# Fitting a helical minibinder to an FeS cluster biogenesis protein

How can helices grip a surface that mixes greasy side chains, exposed strand backbone and charged loops? Covering nonpolar atoms is generally favourable, but each polar group stripped of water needs a new partner. That is the problem posed by our target, an FeS cluster biogenesis domain-containing protein from Clostridiaceae.

Target sequence: MEIKLSQLATEKINEVVKSNDETPTLRIYVTSVGCSGAKFGLAFDDAKETDTLTEVNGITFITDTEYVPEYSNGLDIDFTEGENEGFVIKSLIPIKKSCGGGCNCNH

Our 91-residue minibinder meets it with helices 1 and 4.

Starting sequence: SRAQVEAMLLLYAGLANALAEYANDPKAARRDFIQLLRDIFEDPRLTEAGVERRFRAMARRYGLSEEVAENFLEILRTMWRRADRKRRARQ

The predicted pose of the binder on its target:
């Protein structure tokens, strides 16, 4: 699996790892799947034997590839500074899905 | 320890932003979610059931679908369990 991790995102993760005495190991979650594609989140976690591990810039990313095809196109992990400061995680190639006429994706 | 919590909240701010995209009041939902995260890391009285109760109330208030709510709740449970484990290891 391909993970594109920006330098700023790497620096911010390393800062948290140092300040909180964490292991640089993060699980990538799918938080939702909607009309605009999948949304992802990060949380510190411990790897399991069934997980896929991908190391980028000294940081290990954990994915459960069995049921999450959204990872198959790779991920772009970035950090946004400013008013809505935070990590932004996107599929490198958006996965299009069918959405019924009643879908409440932010139009 | 305050600096440690703030650094951890910065990492998880992206989850709050993702949640807000599905909420009928994005700013309020983001603020409430971040407060719940802060309490997970800072308030030893908050139980795993308390996390679930607060988040489910938040999901109802902001109109999150059951699927979206369950996905975020799983992440919150993992965070609470890790925070609880760390508190116990310090004792």
């Amino acid at each position: 699996m391909e993970i594109k991790l920006s330098q700023l995102a790497t620096e911010k993760i390393n800062e948290v790892v140092k300040s909180n005495d964490e292991t640089p190991t993060l699980r990538i979650y799918v938080t939702s799947v909607g009309c605009s594609g999948a949304k992802f989140g990060l949380a510190f976690d411990d790897a399991k034997e069934t997980d896929t591990l991908t190391e980028v810039n000294g940081i290990t990313f954990i994915t459960d590839t069995e049921y999450v095809p959204e990872y198959s196109n790779g991920l772009d992990i970035d950090f946004t500074e400013g008013e809505n400061e935070g990590f932004v995680i996107k599929s490198l190639i958006p996965i299009k899905k069918s959405c019924g006429g009643g879908c409440n994706c932010n139009h | 320890s305050r600096a440690q919590v703030e650094a951890m909240l910065l990492l998880y701010a992206g989850l709050a932003n993702a949640l807000a995209e599905y909420a009928n009041d994005p700013k309020a939902a983001r603020r409430d979610f971040i407060q719940l995260l802060r309490d997970i890391f800072e308030d030893p009285r908050l139980t795993e059931a308390g996390v679930e109760r607060r988040f489910r109330a938040m999901a109802r208030r902001y109109g999150l679908s059951e699927e979206v709510a369950e996905n975020f709740l799983e992440i919150l449970r993992t965070m609470w369990r890790r925070a609880d484990r760390k508190r116990r290891a310090r004792q």

All structures and effects on binding here are computed, not measured, and reflect how a prediction rates the interface. Each variant is compared with the working design, the best so far, and a replacement is carried forward only if it improves on that design.

## 1. E21M

Problem: Is the E21M variant predicted to be the better binder?

Solution: No, it is predicted to be comparable. Glu21 on helix 1 forms a salt bridge with the target's Lys39, while methionine rests against that lysine. Nonpolar contact may offset the lost charge pair.

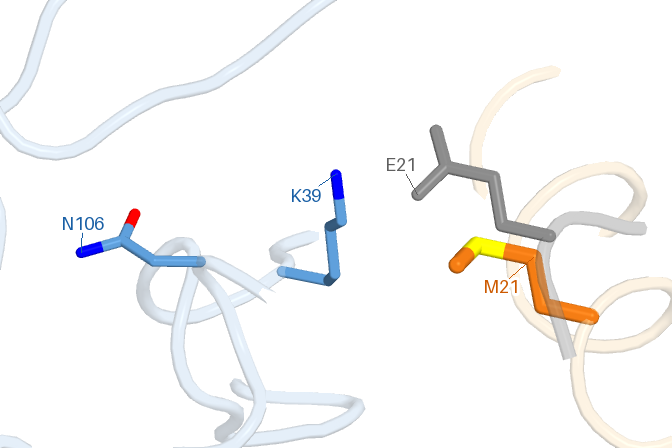
E21M by target Lys39 and Asn106, with the old side chain gray, the new one orange and target residues blue. Dashes in these pictures mark polar contacts in a single prediction; some don't hold up in repeat predictions, and the text doesn't count them.

## 2. F72M

Problem: What does F72M do to affinity?

Solution: It leaves predicted affinity about the same. Phe72 on helix 4 touches the target's Thr31, and methionine finds no lasting partner, so the ring's contact seems to contribute little.

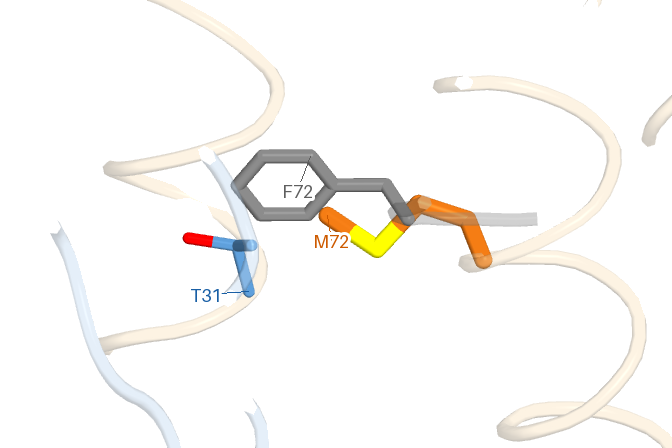
F72M beside target Thr31.

## 3. I75V

Problem: How should I75V affect complex formation?

Solution: Complex formation is predicted to be unaffected. Valine is a carbon smaller than Ile75, yet it still reaches from helix 4 to the target's Tyr29.

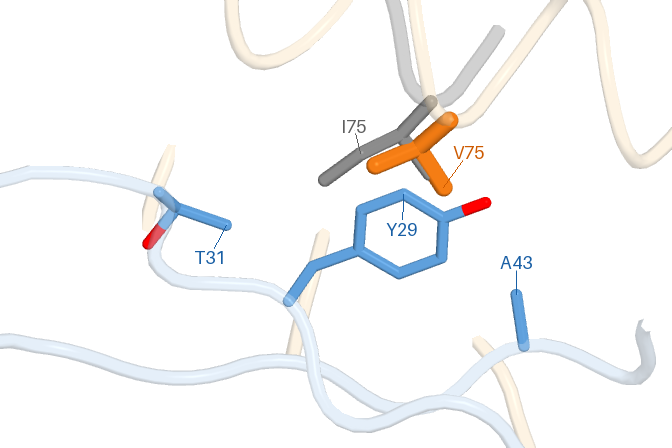
I75V with target Tyr29, Thr31 and Ala43.

## 4. K86A

Problem: What is your call on K86A: keep, cut or indifferent?

Solution: Indifferent; modelled binding is flat. Alanine removes the salt bridge between Lys86, late in helix 4, and the target's Glu22. Such pairs often earn little where water competes for both charges.

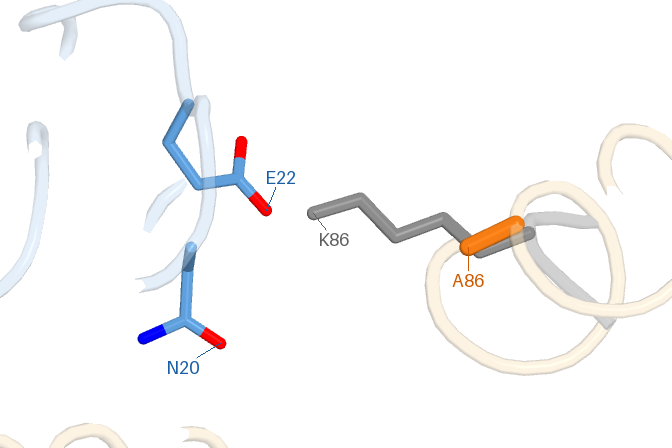
K86A near target Asn20 and Glu22.

## 5. F72L

Problem: Does F72L make this a weaker binder?

Solution: No, predicted binding is essentially unchanged. Like methionine, leucine gives up the contact with the target's Thr31, again suggesting that the aromatic ring is dispensable.

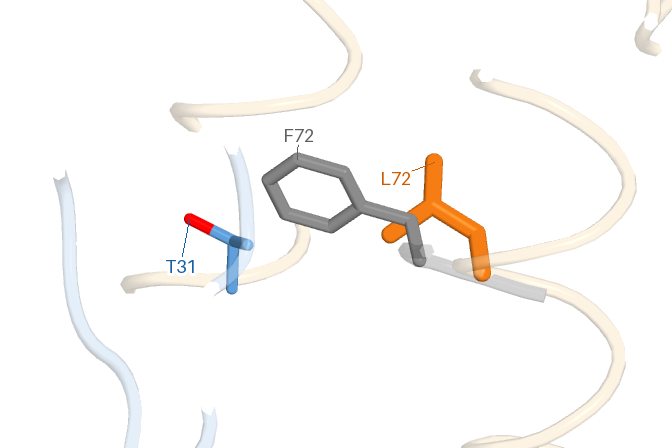
F72L beside target Thr31.

## 6. Q4H

Problem: Is Q4H expected to bind better?

Solution: No, the prediction is comparable. Early in helix 1, histidine preserves Gln4's hydrogen bond to the backbone of the target's Ser19. Packing against the target's Asn20 goes, but the binder's backbone still bonds to that residue.

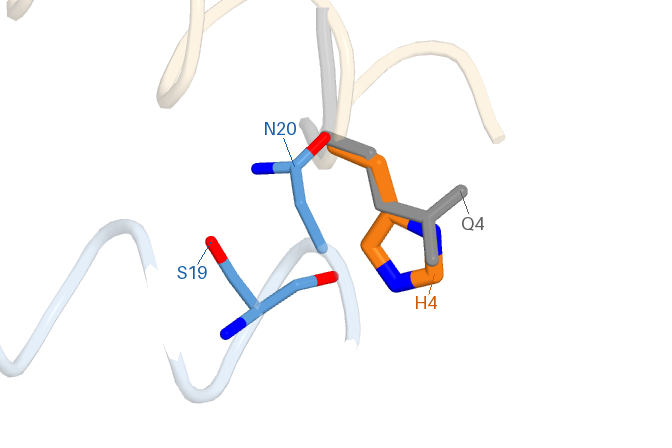
Q4H with target Ser19 and Asn20.

## 7. R30F

Problem: What happens to affinity with R30F?

Solution: Computed affinity stays level. Neither arginine nor phenylalanine at this helix 2 position engages the target consistently, and small contact shifts along helix 1 bring no net benefit.

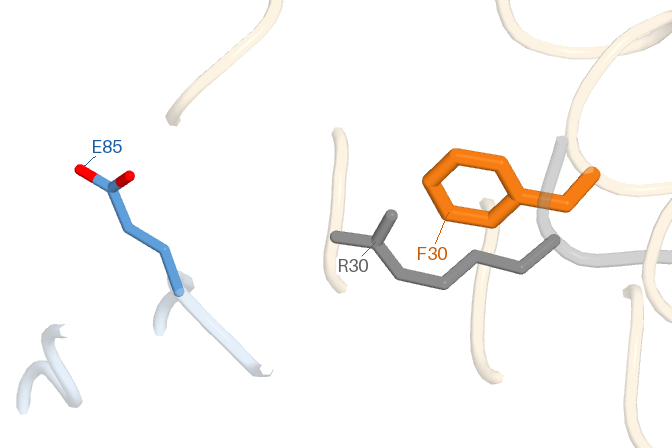
R30F shown with target Glu85.

## 8. I75W

Problem: What do you predict for complex formation with I75W?

Solution: No real effect is predicted. Tryptophan keeps isoleucine's contact with the target's Tyr29 and extends to its Ala43. Taken with valine, this suggests a position tolerant of hydrophobic side chains both small and large.

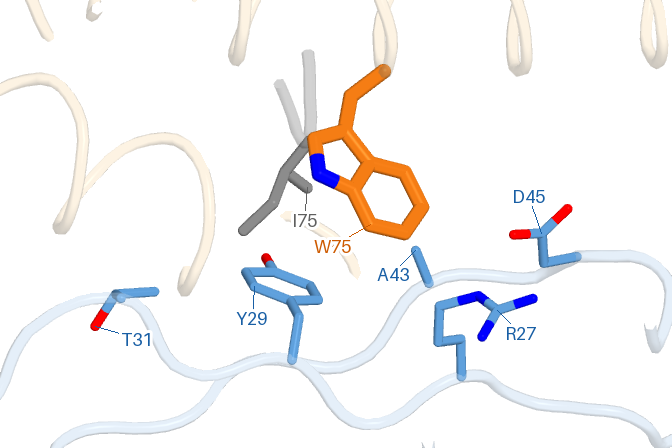
I75W among target Arg27, Tyr29, Thr31, Ala43 and Asp45.

## 9. V68T

Problem: Keep, cut or indifferent: where does V68T fall?

Solution: Indifferent; predicted binding holds steady. Val68 on helix 4 has no regular target partner, and threonine only grazes the target's Thr31 and Ser32. The starting sequence remains the working design.

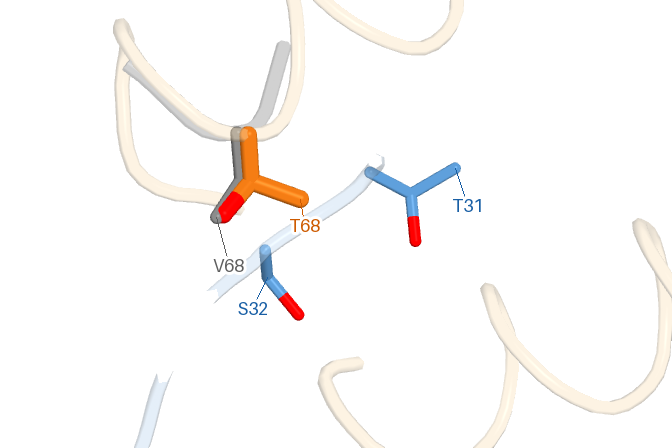
V68T near target Thr31 and Ser32.

## 10. A18L

Problem: Does A18L weaken the binder?

Solution: No, it is predicted to strengthen it. Ala18 on helix 1 scarcely reaches the target's Thr31, whereas leucine lies against the target's Lys39. Lysine carries its charge on a hydrocarbon stalk, and covering that stalk plausibly explains the gain. A18L enters the working design.

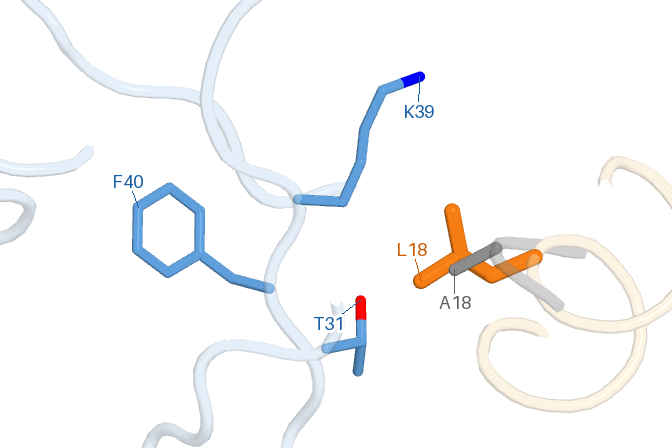
A18L with target Thr31, Lys39 and Phe40.

## 11. K86N

Problem: With Leu18 in the binder, is K86N predicted to improve binding?

Solution: No, it comes out comparable. The salt bridge to the target's Glu22 becomes a neutral hydrogen bond. As with alanine, the positive charge appears optional.

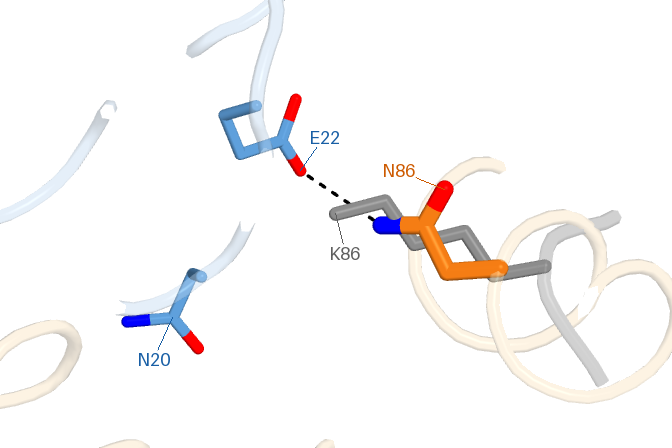
K86N near target Asn20 and Glu22.

## 12. L15A

Problem: What does L15A do to affinity?

Solution: It reduces predicted affinity. Leu15 on helix 1 sits over the target's Gly41, which alanine fails to reach. Glycine leaves a bare patch on its strand, so the binder probably must supply the bulk to cover it. Leu15 stays.

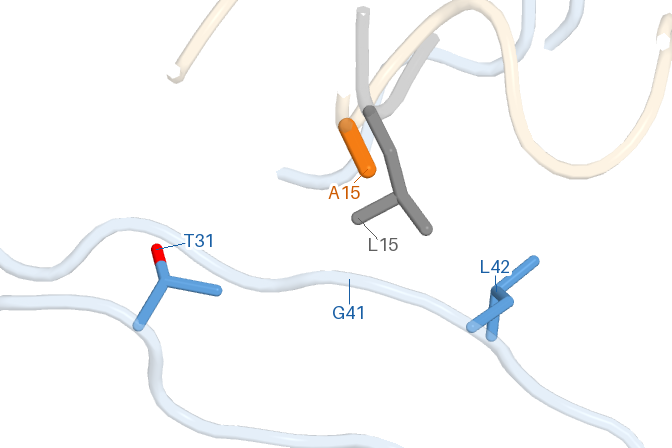
L15A with target Thr31, Gly41 and Leu42.

## 13. L11S

Problem: How does complex formation respond to L11S?

Solution: It is predicted to be about the same. Leu11 on helix 1 nestles against the target's Val16, Phe44 and Phe87, which serine merely brushes. The contacts do not explain why losing this hydrophobic packing costs so little.

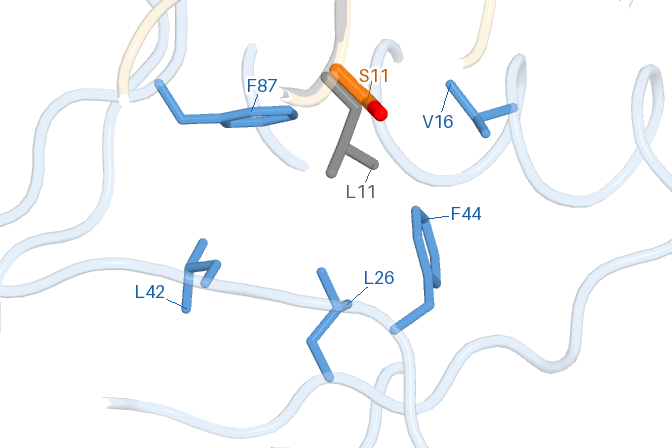
L11S among target Val16, Leu26, Leu42, Phe44 and Phe87.

## 14. Y12I

Problem: Would you keep Y12I, cut it, or be indifferent?

Solution: Cut; modelled binding worsens. Tyr12 on helix 1 leans on the target's Ala43 and hydrogen-bonds to the backbone of its Phe44. Isoleucine does neither, presumably because it lacks both the reach and the hydroxyl.

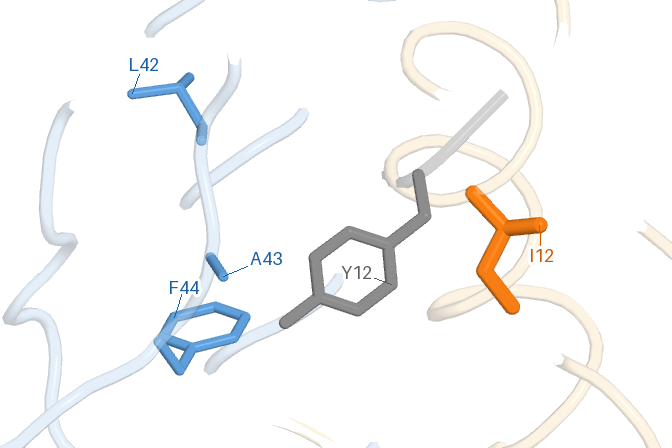
Y12I beside target Leu42, Ala43 and Phe44.

## 15. A13Y

Problem: Is the binder weaker with A13Y?

Solution: No, computed binding hardly moves. Ala13 on helix 1 only skims the target's Glu85 and Gly86, and tyrosine, for all its size, does no more.

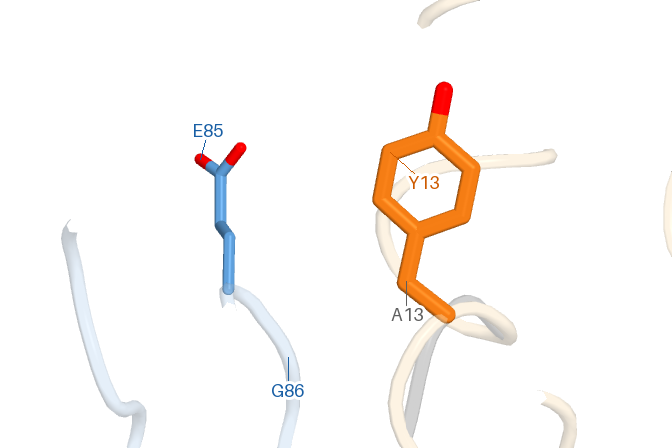
A13Y near target Glu85 and Gly86.

## 16. L11M

Problem: Is the L11M variant predicted to be the better binder?

Solution: Yes, it is predicted to be better. Methionine retains leucine's contacts with the target's Val16, Phe44 and Phe87 and adds its Leu26 and Leu42. Since serine matches leucine, the benefit may come from a flexible, unbranched chain fitting deeper into this hydrophobic pocket. L11M joins A18L in the working design.

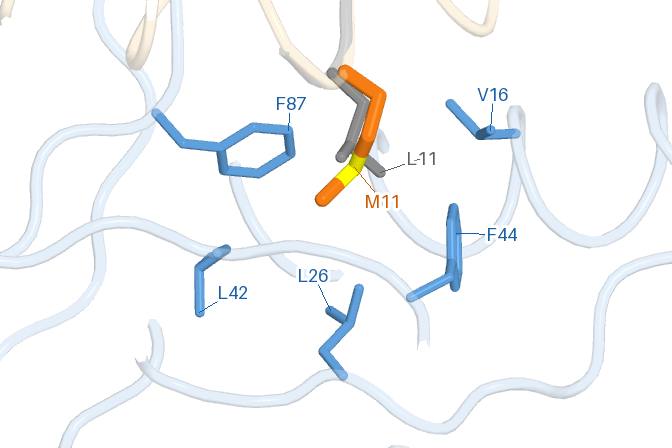
L11M among target Val16, Leu26, Leu42, Phe44 and Phe87.

## 17. Y22E

Problem: What becomes of affinity with Y22E?

Solution: Predicted affinity rises greatly. Tyr22 on helix 1 hydrogen-bonds to the target's Thr31 and Ser32 and presses against the serine. Glutamate keeps only the bond to Ser32, while the binder's Val68 now settles against that residue. Removing the ring may let the helices seat better, and the target's nearby Lys39 may welcome a negative charge, but the contacts alone do not explain so large a gain. Y22E is carried forward.

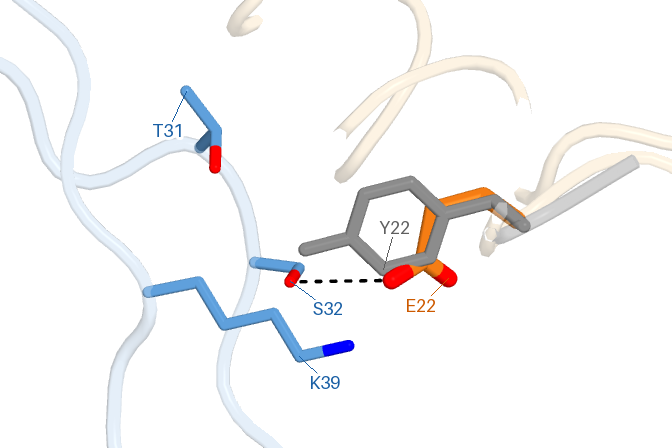
Y22E with target Thr31, Ser32 and Lys39.

## 18. M11R

Problem: What outcome do you expect from M11R for complex formation?

Solution: Complex formation is predicted to be strongly disfavoured. Arginine gains a salt bridge to the target's Glu22 but abandons methionine's contacts with target Leu26, Leu42 and Phe87. The binder's Tyr12 also loses its hydrogen bond to the target's Phe44 backbone. Because small, polar serine is tolerated in an earlier design, the likely trouble is a bulky charged group that suits the pocket poorly and disturbs its neighbours. Met11 stays.

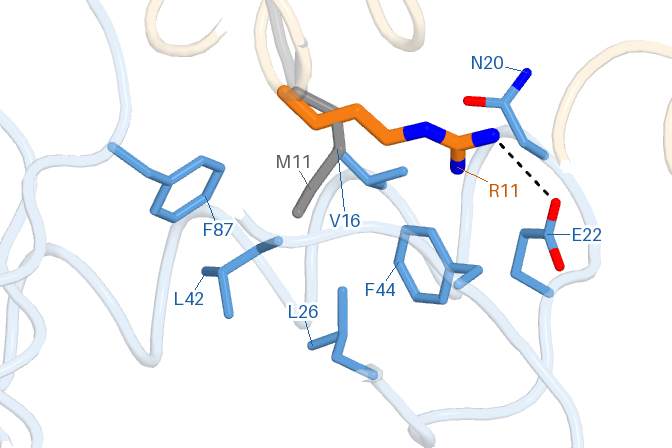
M11R among target Val16, Glu22, Leu26, Leu42, Phe44 and Phe87.

## What this target wants

The best design overall carries A18L, L11M and Y22E. It is predicted to bind far better than the start, with a confidently modelled interface.

Final sequence: SRAQVEAMLLMYAGLANLLAEEANDPKAARRDFIQLLRDIFEDPRLTEAGVERRFRAMARRYGLSEEVAENFLEILRTMWRRADRKRRARQ

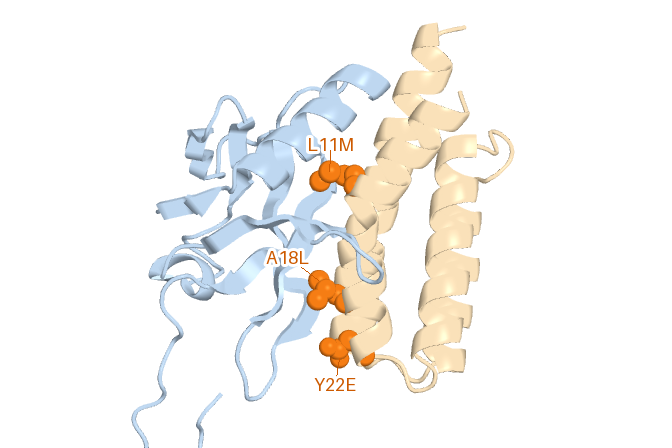
The final complex, with the target pale blue, the binder pale orange and side chains that differ from the start as orange spheres.

The predictions favour a closely fitted helix 1: methionine at 11 for the hydrophobic pocket, tyrosine at 12 to bond with the target's Phe44 backbone, and leucines at 15 and 18 to cover its Gly41 and Lys39. At binder position 22, they much prefer glutamate to tyrosine beside the target's Ser32.

Helix 4 appears more forgiving, accepting every replacement tried at 68, 72, 75 and 86. Its Asn71 bonds to target backbone, and its Arg82 and Arg85 pair with acidic loop residues, although no variant tests their importance.

The predictions advise against shrinking binder position 15 to alanine, trading the tyrosine at 12 for isoleucine, or placing arginine at 11, even when it brings a new salt bridge.